The binder covered a mostly helical surface of an ankyrin repeat domain-containing protein from Burkholderia, where exposed aromatic and aliphatic side chains lay among charged ones, bordered by loops.

Target sequence: MHDAILEDGSEIFEKVLSWYSSRGVVDDPDINGITPLSSALKFGKVERVERLIDSGANMLSVASNGVTPIKQALYCLEGEDVAISELDVLFKKGIAVSSSEIQDLVESAVFLGKKKVSKWIEDNVRLG

Starting minibinder, 64 residues: PDKRAARRMIRNAERRAGGELERFRIALLEEFQAYKDRNPVSDDESQDFLLALERAYYRMKRAQ

This is the structural model for those sequences.
């Protein structure tokens, strides 16, 4: 699954995703304990993030390094606009986070100097 | 990441900050940039370093 996340062609990704989804293993981690969802978030594959969630990926799964999907979106290897897009997908798909977790996320964005992200969170995120 | 390098950056940033939280944040990022100027760092290593530095920042923040 992880190699398919980085493939240029969406046909290969969708084929592999369909195989994993049909077997209920969409969250199966790699040898490093990283889930497909975390990998897609890390590398800024926003459409694939959305597809993984729609196929049953757990938005609250914790990678072996302790990083949650919402934290991984913030640490996306692409720029702030991509990180915002990933956060937008997670929140629109109904990720269950507390007000203190949102506050922690804003503080992490400030630490990293990601001012567009911190402003976007404050402007757009509703507490559930 | 190289844990000795991360600990050195944290200690240096603590000295530069003199107990001031915002100075500590800035110093951590400057120490990491200085490290990257001298050492090749992959994107994955960069993320691991920043996570370690962020944990140090929160430890100081909670101690205030």
């Amino acid at each position: 699954m992880h190699d398919a996340i980085l493939e240029d062609g969406s046909e290969i990704f969708e084929k592999v995703l369909s195989w994993y989804s049909s077997r209920g293993v969409v969250d199966d981690p790699d040898i490093n304990g990283i889930t497909p969802l975390s990998s897609a978030l890390k590398f800024g594959k926003v459409e694939r993030v959305e597809r993984l969630i729609d196929s049953g990926a757990n938005m609250l799964s914790v990678a072996s390094n302790g990083v949650t999907p919402i934290k991984q979106a913030l640490y996306c290897l692409e720029g702030e606009d991509v990180a915002i897009s990933e956060l937008d997908v997670l929140f629109k798909k109904g990720i269950a986070v507390s007000s203190s977790e949102i506050q922690d996320l804003v503080e992490s964005a400030v630490f990293l100097g990601k001012k567009k992200v911190s402003k976007w969170i404050e402007d757009n995120v509703r507490l559930g | 990441p190289d844990k000795r390098a991360a600990r050195r950056m944290i200690r240096n940033a603590e000295r530069r900050a003199g107990g001031e939280l915002e100075r500590f944040r800035i110093a951590l990022l400057e120490e990491f940039q200085a490290y990257k100027d001298r050492n090749p760092v992959s994107d994955d290593e960069s993320q691991d370093f920043l996570l370690a530095l962020e944990r140090a920042y929160y430890r100081m923040k909670r101690a205030q």

The binder's third helix ran from target Lys42 past Tyr75 to Asp104 and Glu107, while its second helix reached target Phe111. All edits were to the binder. Every structure, gain, loss and neutral effect here was computed, not measured.

## Step 1: Leu29→Lys

Leu29, on the second helix, only grazed target Phe111. With lysine in place, predicted binding fell. Lys29 hydrogen-bonded to the backbone of Phe111, but binder Arg25 lost its own bond there, so the edit may merely have traded partners while crowding positive charges together.

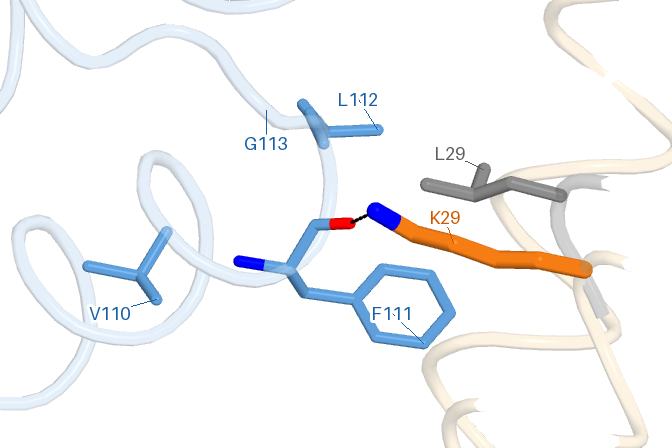
Leu29→Lys near target Phe111 and Leu112, with the old side chain gray, the new one orange and target residues blue. The close-ups each come from a single predicted structure, whose polar contacts are dashed; the text counts only contacts that most of the models share.

## Step 2: Leu50→Tyr

Leu50, on the third helix, rested against target Tyr75 and Leu112. Adding tyrosine was predicted to make binding weaker. Tyr50 kept both neighbors, and binder Leu28 gained contact with target Phe111, so the contacts did not explain the loss.

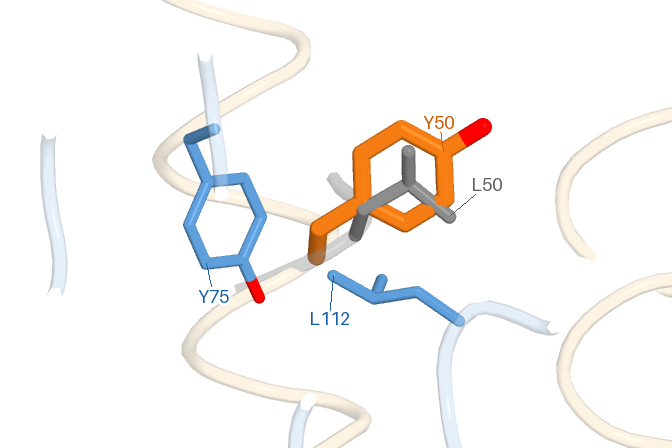
Leu50→Tyr beside target Tyr75 and Leu112.

## Step 3: Asp44→Phe/Glu54→Arg

On the third helix, Asp44 formed a salt bridge with target Lys42. Glu54 paired with target Lys71, hydrogen-bonded to Tyr75 and Ser108, and touched Phe111. The edits were expected to improve binding, and this variant became the working design.

The binder shifted, placing Phe44 against target Asn65 and Gly66. Arg54 bridged to target Asp104 and contacted Glu107, Ser108 and Phe111. The new contacts probably outweighed repulsion from nearby target Lys71, though neither edit was tested alone.

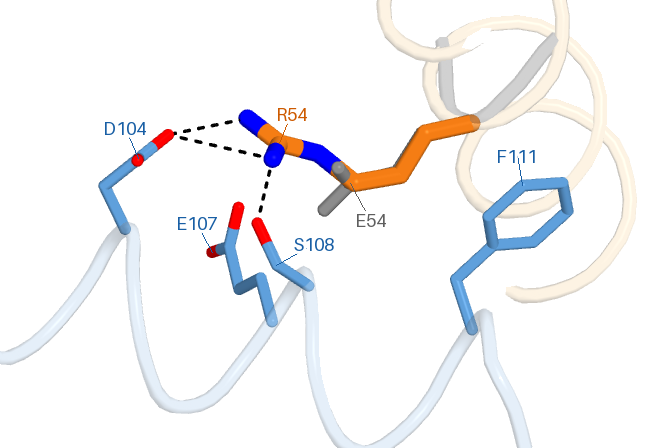
Glu54→Arg near target Asp104, Glu107, Ser108 and Phe111, with the old binder laid onto the new pose.

## Step 4: Tyr57→Trp/Tyr58→Glu

Late in the third helix, Tyr57 touched target Phe111, while Tyr58 lay against target Glu107 and bonded to its backbone. With both edits in place, modelled binding fell. Trp57 reached target Val110 as well as Phe111, but Glu58 lost the tyrosine's contacts and put a negative charge beside Glu107, a plausible source of the loss.

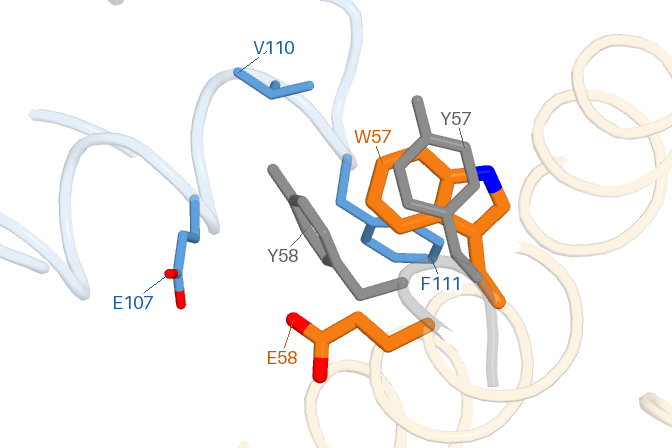
Tyr57→Trp/Tyr58→Glu near target Glu107, Val110 and Phe111.

## Step 5: Arg25→Tyr/Arg54→Met

Arg25, on the second helix, leaned on target Phe111 and bonded to its backbone; Arg54 paired with target Asp104. Adding these edits was predicted to make binding far weaker. No reliable bound arrangement emerged. Removing either arginine's polar contacts could have been responsible.

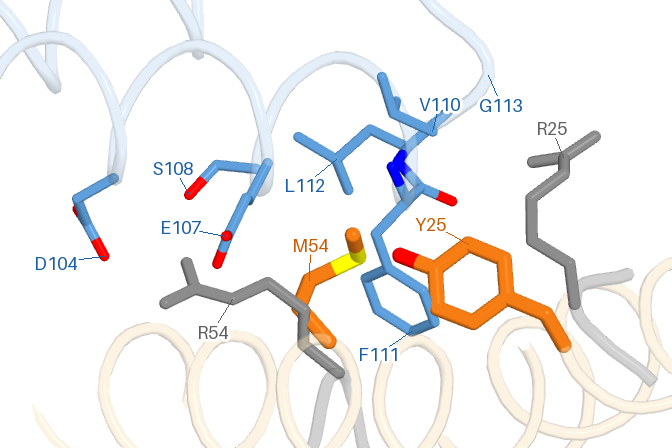
Arg25→Tyr/Arg54→Met laid onto the earlier pose, near target Asp104 and Phe111.

## Step 6: Arg54→Leu

Besides its salt bridge, Arg54 donated a hydrogen bond to target Ser108. Leucine was expected to weaken binding greatly. The binder could not be placed with confidence, suggesting that a short hydrocarbon was no substitute for a long side chain with a polar tip.

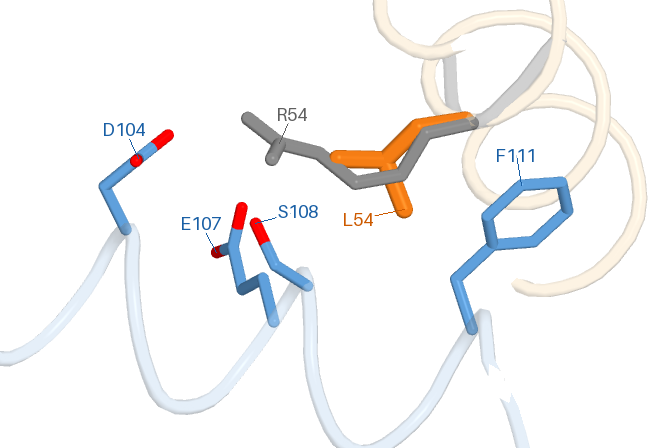
Arg54→Leu laid onto the earlier pose, near target Asp104, Ser108 and Phe111.

## Step 7: Arg54→His

Arg54 spanned the target helix from Asp104 to Phe111. With histidine in place, predicted binding fell sharply. His54 still touched target Ser108 and Phe111, but without the salt bridge or hydrogen bond. Shorter and mostly uncharged, it probably could not engage Asp104.

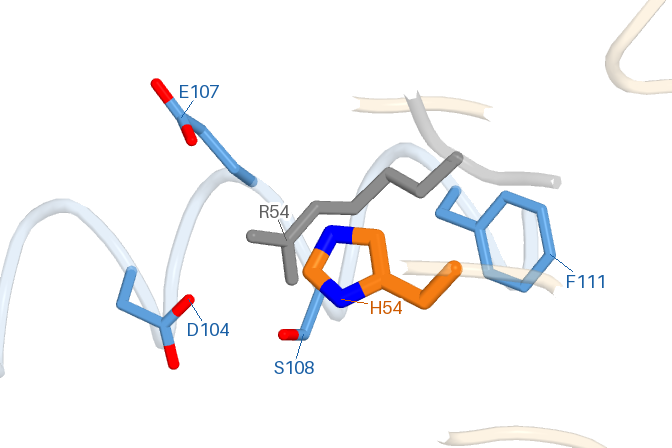
Arg54→His near target Asp104, Ser108 and Phe111.

## Step 8: Tyr58→Phe

Tyr58 rested on target Glu107 and hydrogen-bonded to its backbone. Removing the hydroxyl was predicted to make binding little different, and the working design kept tyrosine. Phe58 touched target Glu107 and Val110, so the lost bond was perhaps minor or offset by the added packing.

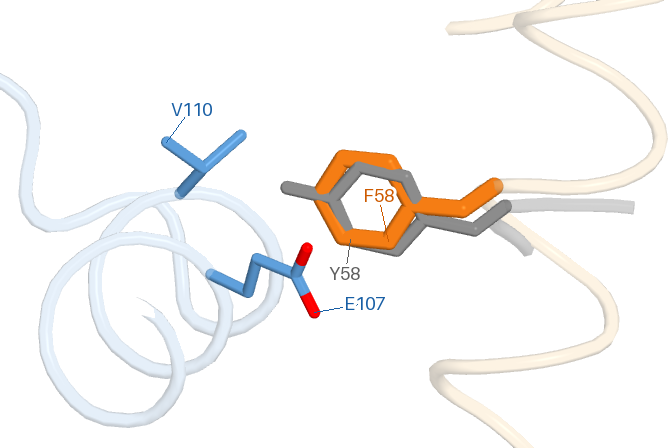
Tyr58→Phe beside target Glu107 and Val110.

## Step 9: Gln47→Asp/Arg54→Tyr

Gln47, on the third helix, touched target Val67, while Arg54 bridged to target Asp104 close to Lys71. The pair was expected to improve binding, and both edits were carried forward.

In a shifted pose, Asp47 formed a salt bridge with target Lys42, bonded to Gln72 and touched Tyr75. Tyr54 hydrogen-bonded to target Asp104 and lay along Glu107, Ser108 and Phe111. The new charge pair and relief of the repulsion at Lys71 may both have helped.

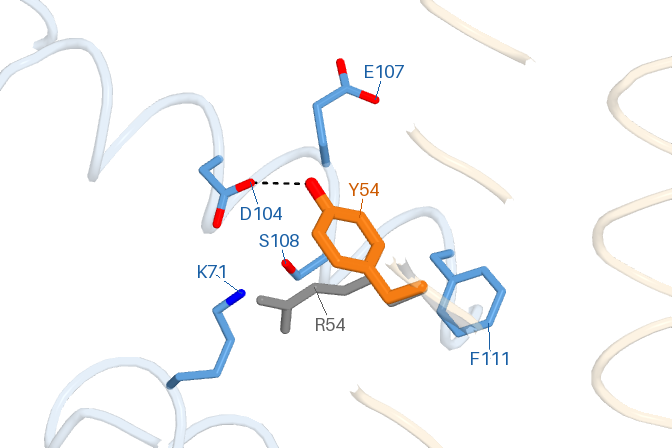
Arg54→Tyr near target Lys71, Asp104 and Phe111, with the old binder laid onto the new pose.

## Step 10: Leu28→Phe/Tyr54→Met

Leu28, on the second helix, sat against target Phe111, and Tyr54 bonded to target Asp104. With both replaced, computed binding fell steeply. The pose became uncertain. Methionine's inability to bond with Asp104 was a likely factor, although the added bulk at position 28 could also have mattered.

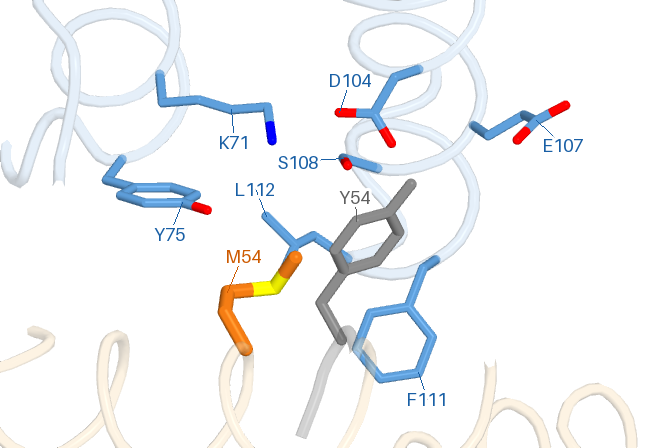
Tyr54→Met near target Tyr75, Asp104, Ser108 and Phe111.

## Step 11: Asp47→Asn/Tyr54→Gln

Asp47 paired with target Lys42, and Tyr54 reached target Asp104. Introducing the two amides was predicted to make binding much weaker. Asn47 bonded to target Tyr75 and Gln54 to target Ser108, but the links to Lys42 and Asp104 were gone. The substitute hydrogen bonds apparently did not compensate.

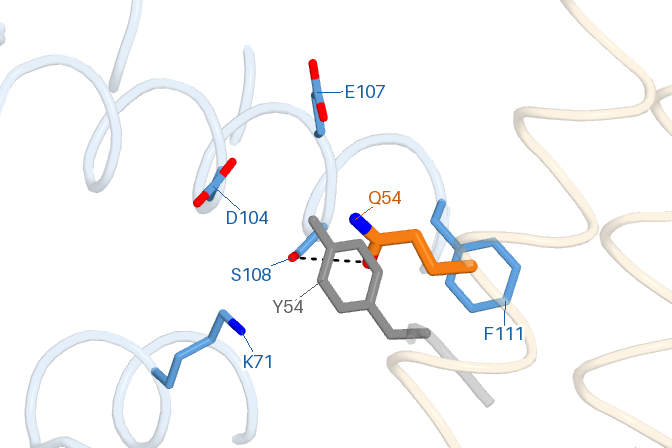
Tyr54→Gln near target Asp104, Ser108 and Phe111.

## Step 12: Leu29→Ile/Phe44→Tyr

Leu29 touched target Phe111, and Phe44 now nestled against target Ile34, Lys42 and Phe43. These edits were expected to weaken binding greatly. Ile29 kept its partner, while Tyr44 lay against target Asn32 and Ile34. The hydroxyl may have displaced the ring, but the contacts did not clearly explain so large a loss.

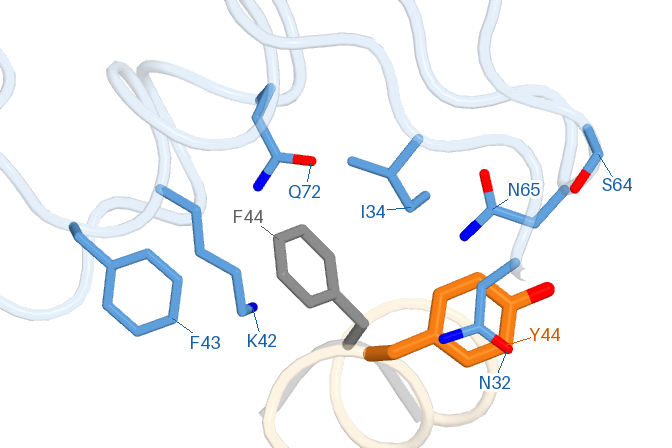
Phe44→Tyr near target Asn32, Ile34, Lys42 and Phe43.

## Step 13: Tyr54→Lys

Tyr54 hydrogen-bonded to target Asp104 and covered Glu107, Ser108 and Phe111. With lysine in place, predicted binding rose, and the edit joined the working design.

Lys54 formed a salt bridge with target Asp104, bonded to Ser108 and still touched Phe111. As the binder shifted, its Asp43 paired with target Lys42 and its Leu29 reached target Leu112. Lysine likely suited the site by offering a flexible hydrocarbon stem to the ring and a positive tip to the acid.

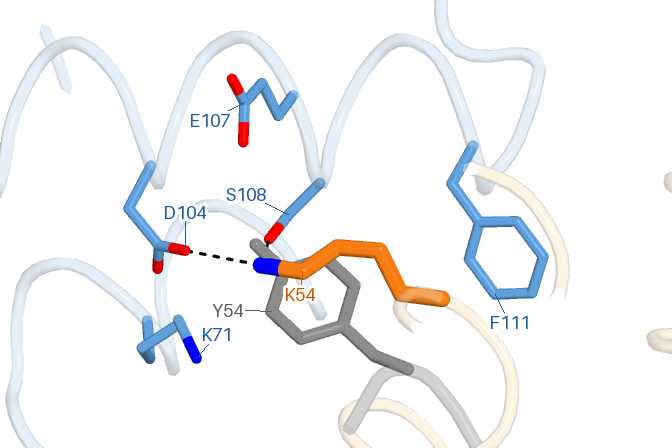
Tyr54→Lys near target Asp104, Ser108 and Phe111.

## Step 14: Leu29→Gln/Asp43→Thr

Leu29 contacted target Phe111 and Leu112, while Asp43, at the start of the third helix, bridged to target Lys42. Adding both edits was predicted to make binding far weaker. Gln29 retained only Phe111, and Thr43 found no lasting partner. Lost hydrophobic packing and the lost salt bridge were both plausible causes.

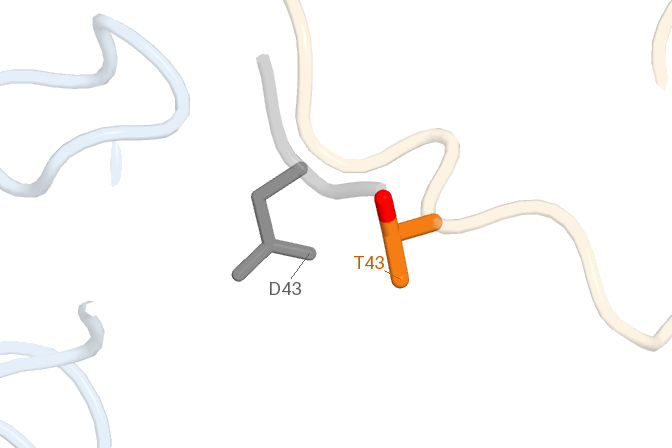
Asp43→Thr, with the old binder laid onto the new pose and no target residue close enough to draw.

## Step 15: Leu29→Pro/Phe44→Arg

Leu29 lay on target Phe111 and Leu112; Phe44 rested on target Asn65, their backbones hydrogen-bonded. The edits were expected to weaken binding severely. Pro29 kept only Phe111, Arg44 merely brushed the target loop, and binder Arg25 lost its hold on Phe111. Proline may have distorted the second helix, though its effect was not isolated.

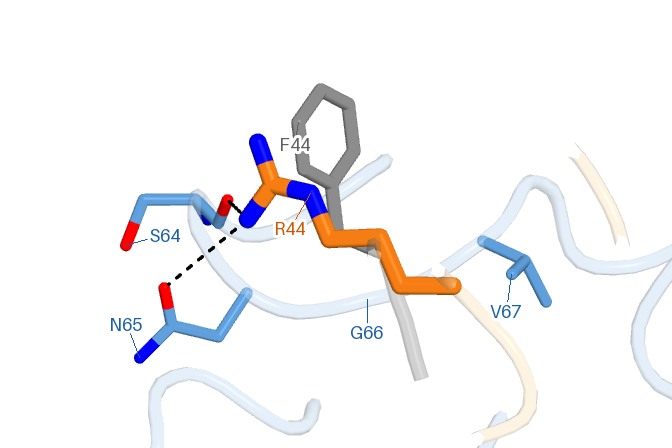
Phe44→Arg near target Ser64, Asn65, Gly66 and Val67.

## Step 16: Arg25→Asp

Arg25 lay against target Phe111 and bonded to its backbone. With aspartate in place, predicted binding fell sharply. No dependable pose was found. Short and negative, aspartate presumably could neither cover the ring nor donate a hydrogen bond to a backbone carbonyl.

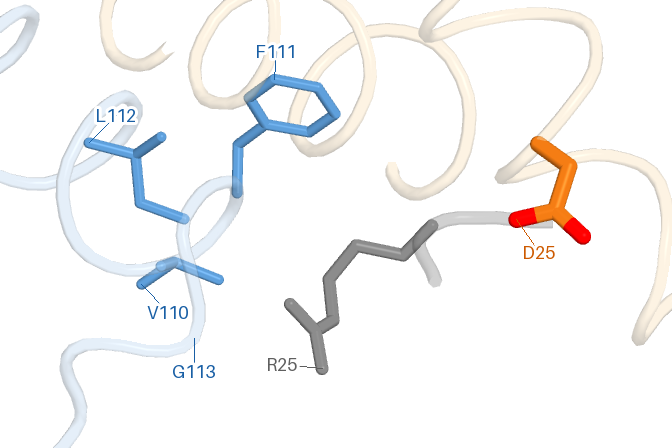
Arg25→Asp laid onto the earlier pose, near target Val110, Phe111 and Leu112.

## Step 17: Ser42→Gly/Lys54→Tyr

Ser42, in the loop before the third helix, touched target Asn65, and Lys54 paired with target Asp104. Adding these edits was predicted to make binding much weaker. Tyr54 hydrogen-bonded to Asp104, but the pose shifted: binder Gly42 and Phe44 left Asn65, and binder Asp43 lost its salt bridge. Reversing step 13 probably explained part of the loss, and glycine's flexibility may have added to it.

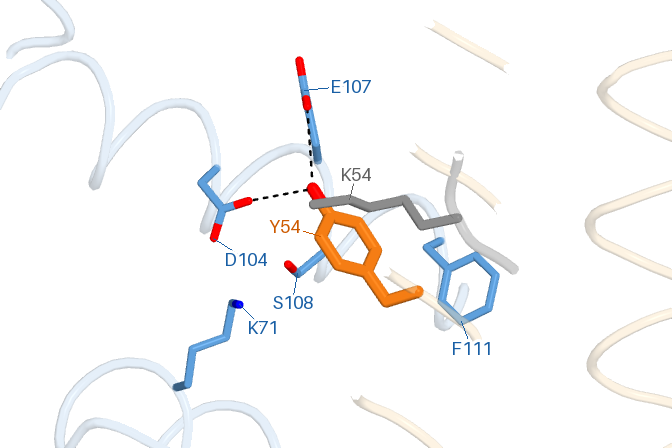
Lys54→Tyr near target Asp104, Glu107, Ser108 and Phe111.

## Step 18: Phe44→Trp

Phe44 met target Asn65 through packing and a backbone hydrogen bond. Tryptophan was expected to leave binding about as it was, and phenylalanine stayed. Trp44 kept the packing without the bond, suggesting room for a larger ring but no benefit from it.

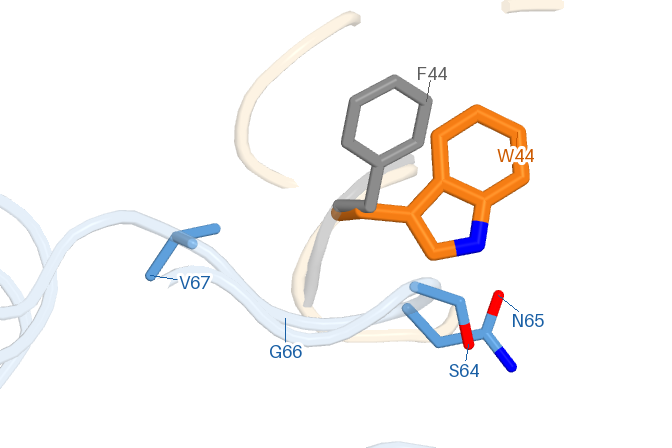
Phe44→Trp beside target Asn65 and Gly66.

## Step 19: Asp47→Phe

Asp47 now bridged to target Lys71, hydrogen-bonded to Tyr75 and touched Val67. With phenylalanine in place, predicted binding fell. Phe47 contacted Val67 and Tyr75 but made neither polar link, and binder Lys54 now sat close to target Lys71. The aspartate had probably helped balance those positive charges.

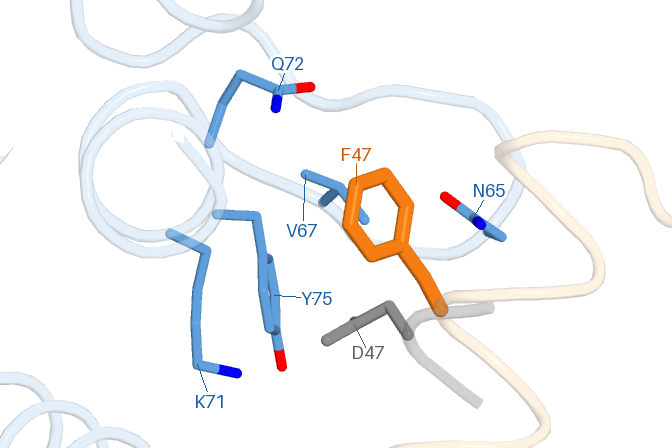
Asp47→Phe near target Val67, Lys71 and Tyr75.

## What the predictions favored

The best design came from step 13. It carried Asp44→Phe/Gln47→Asp/Glu54→Lys and was predicted to bind far better than the starting design, with a confidently modelled interface.

Final sequence: PDKRAARRMIRNAERRAGGELERFRIALLEEFQAYKDRNPVSDFESDDFLLALKRAYYRMKRAQ

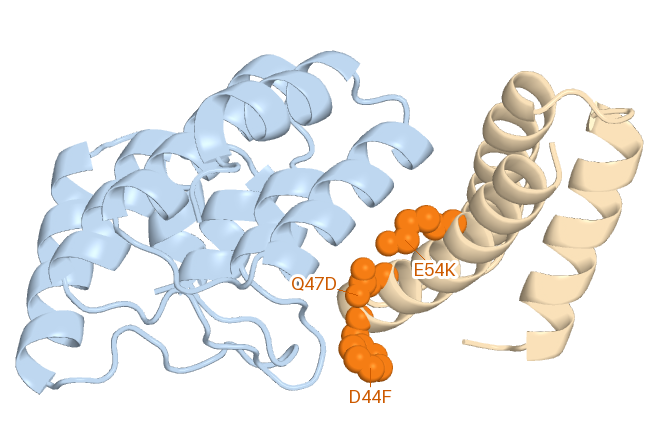
The final complex, with the target pale blue, the binder pale orange and side chains that differ from the start as orange spheres.

The predictions favored surrounding target Phe111 with binder Arg25, Leu28, Leu29, Leu53, Lys54 and Tyr57, with Arg25 also bonding to its backbone and Leu50 covering target Tyr75 and Leu112. At binder position 54 they favored a long side chain able to bond with target Asp104, with lysine preferred over tyrosine. They also favored aspartates at binder positions 43 and 47, facing target Lys42 and Lys71, and aromatic rings at 44 (phenylalanine or tryptophan) and 58 (tyrosine or phenylalanine).

The single edits to avoid, by these predictions, were aspartate at 25, lysine at 29, phenylalanine at 47, tyrosine at 50, and leucine or histidine at 54. Proline at 29, threonine at 43, tyrosine or arginine at 44, methionine or glutamine at 54, and an acid at 58 also looked unfavorable, although each was seen only alongside another edit.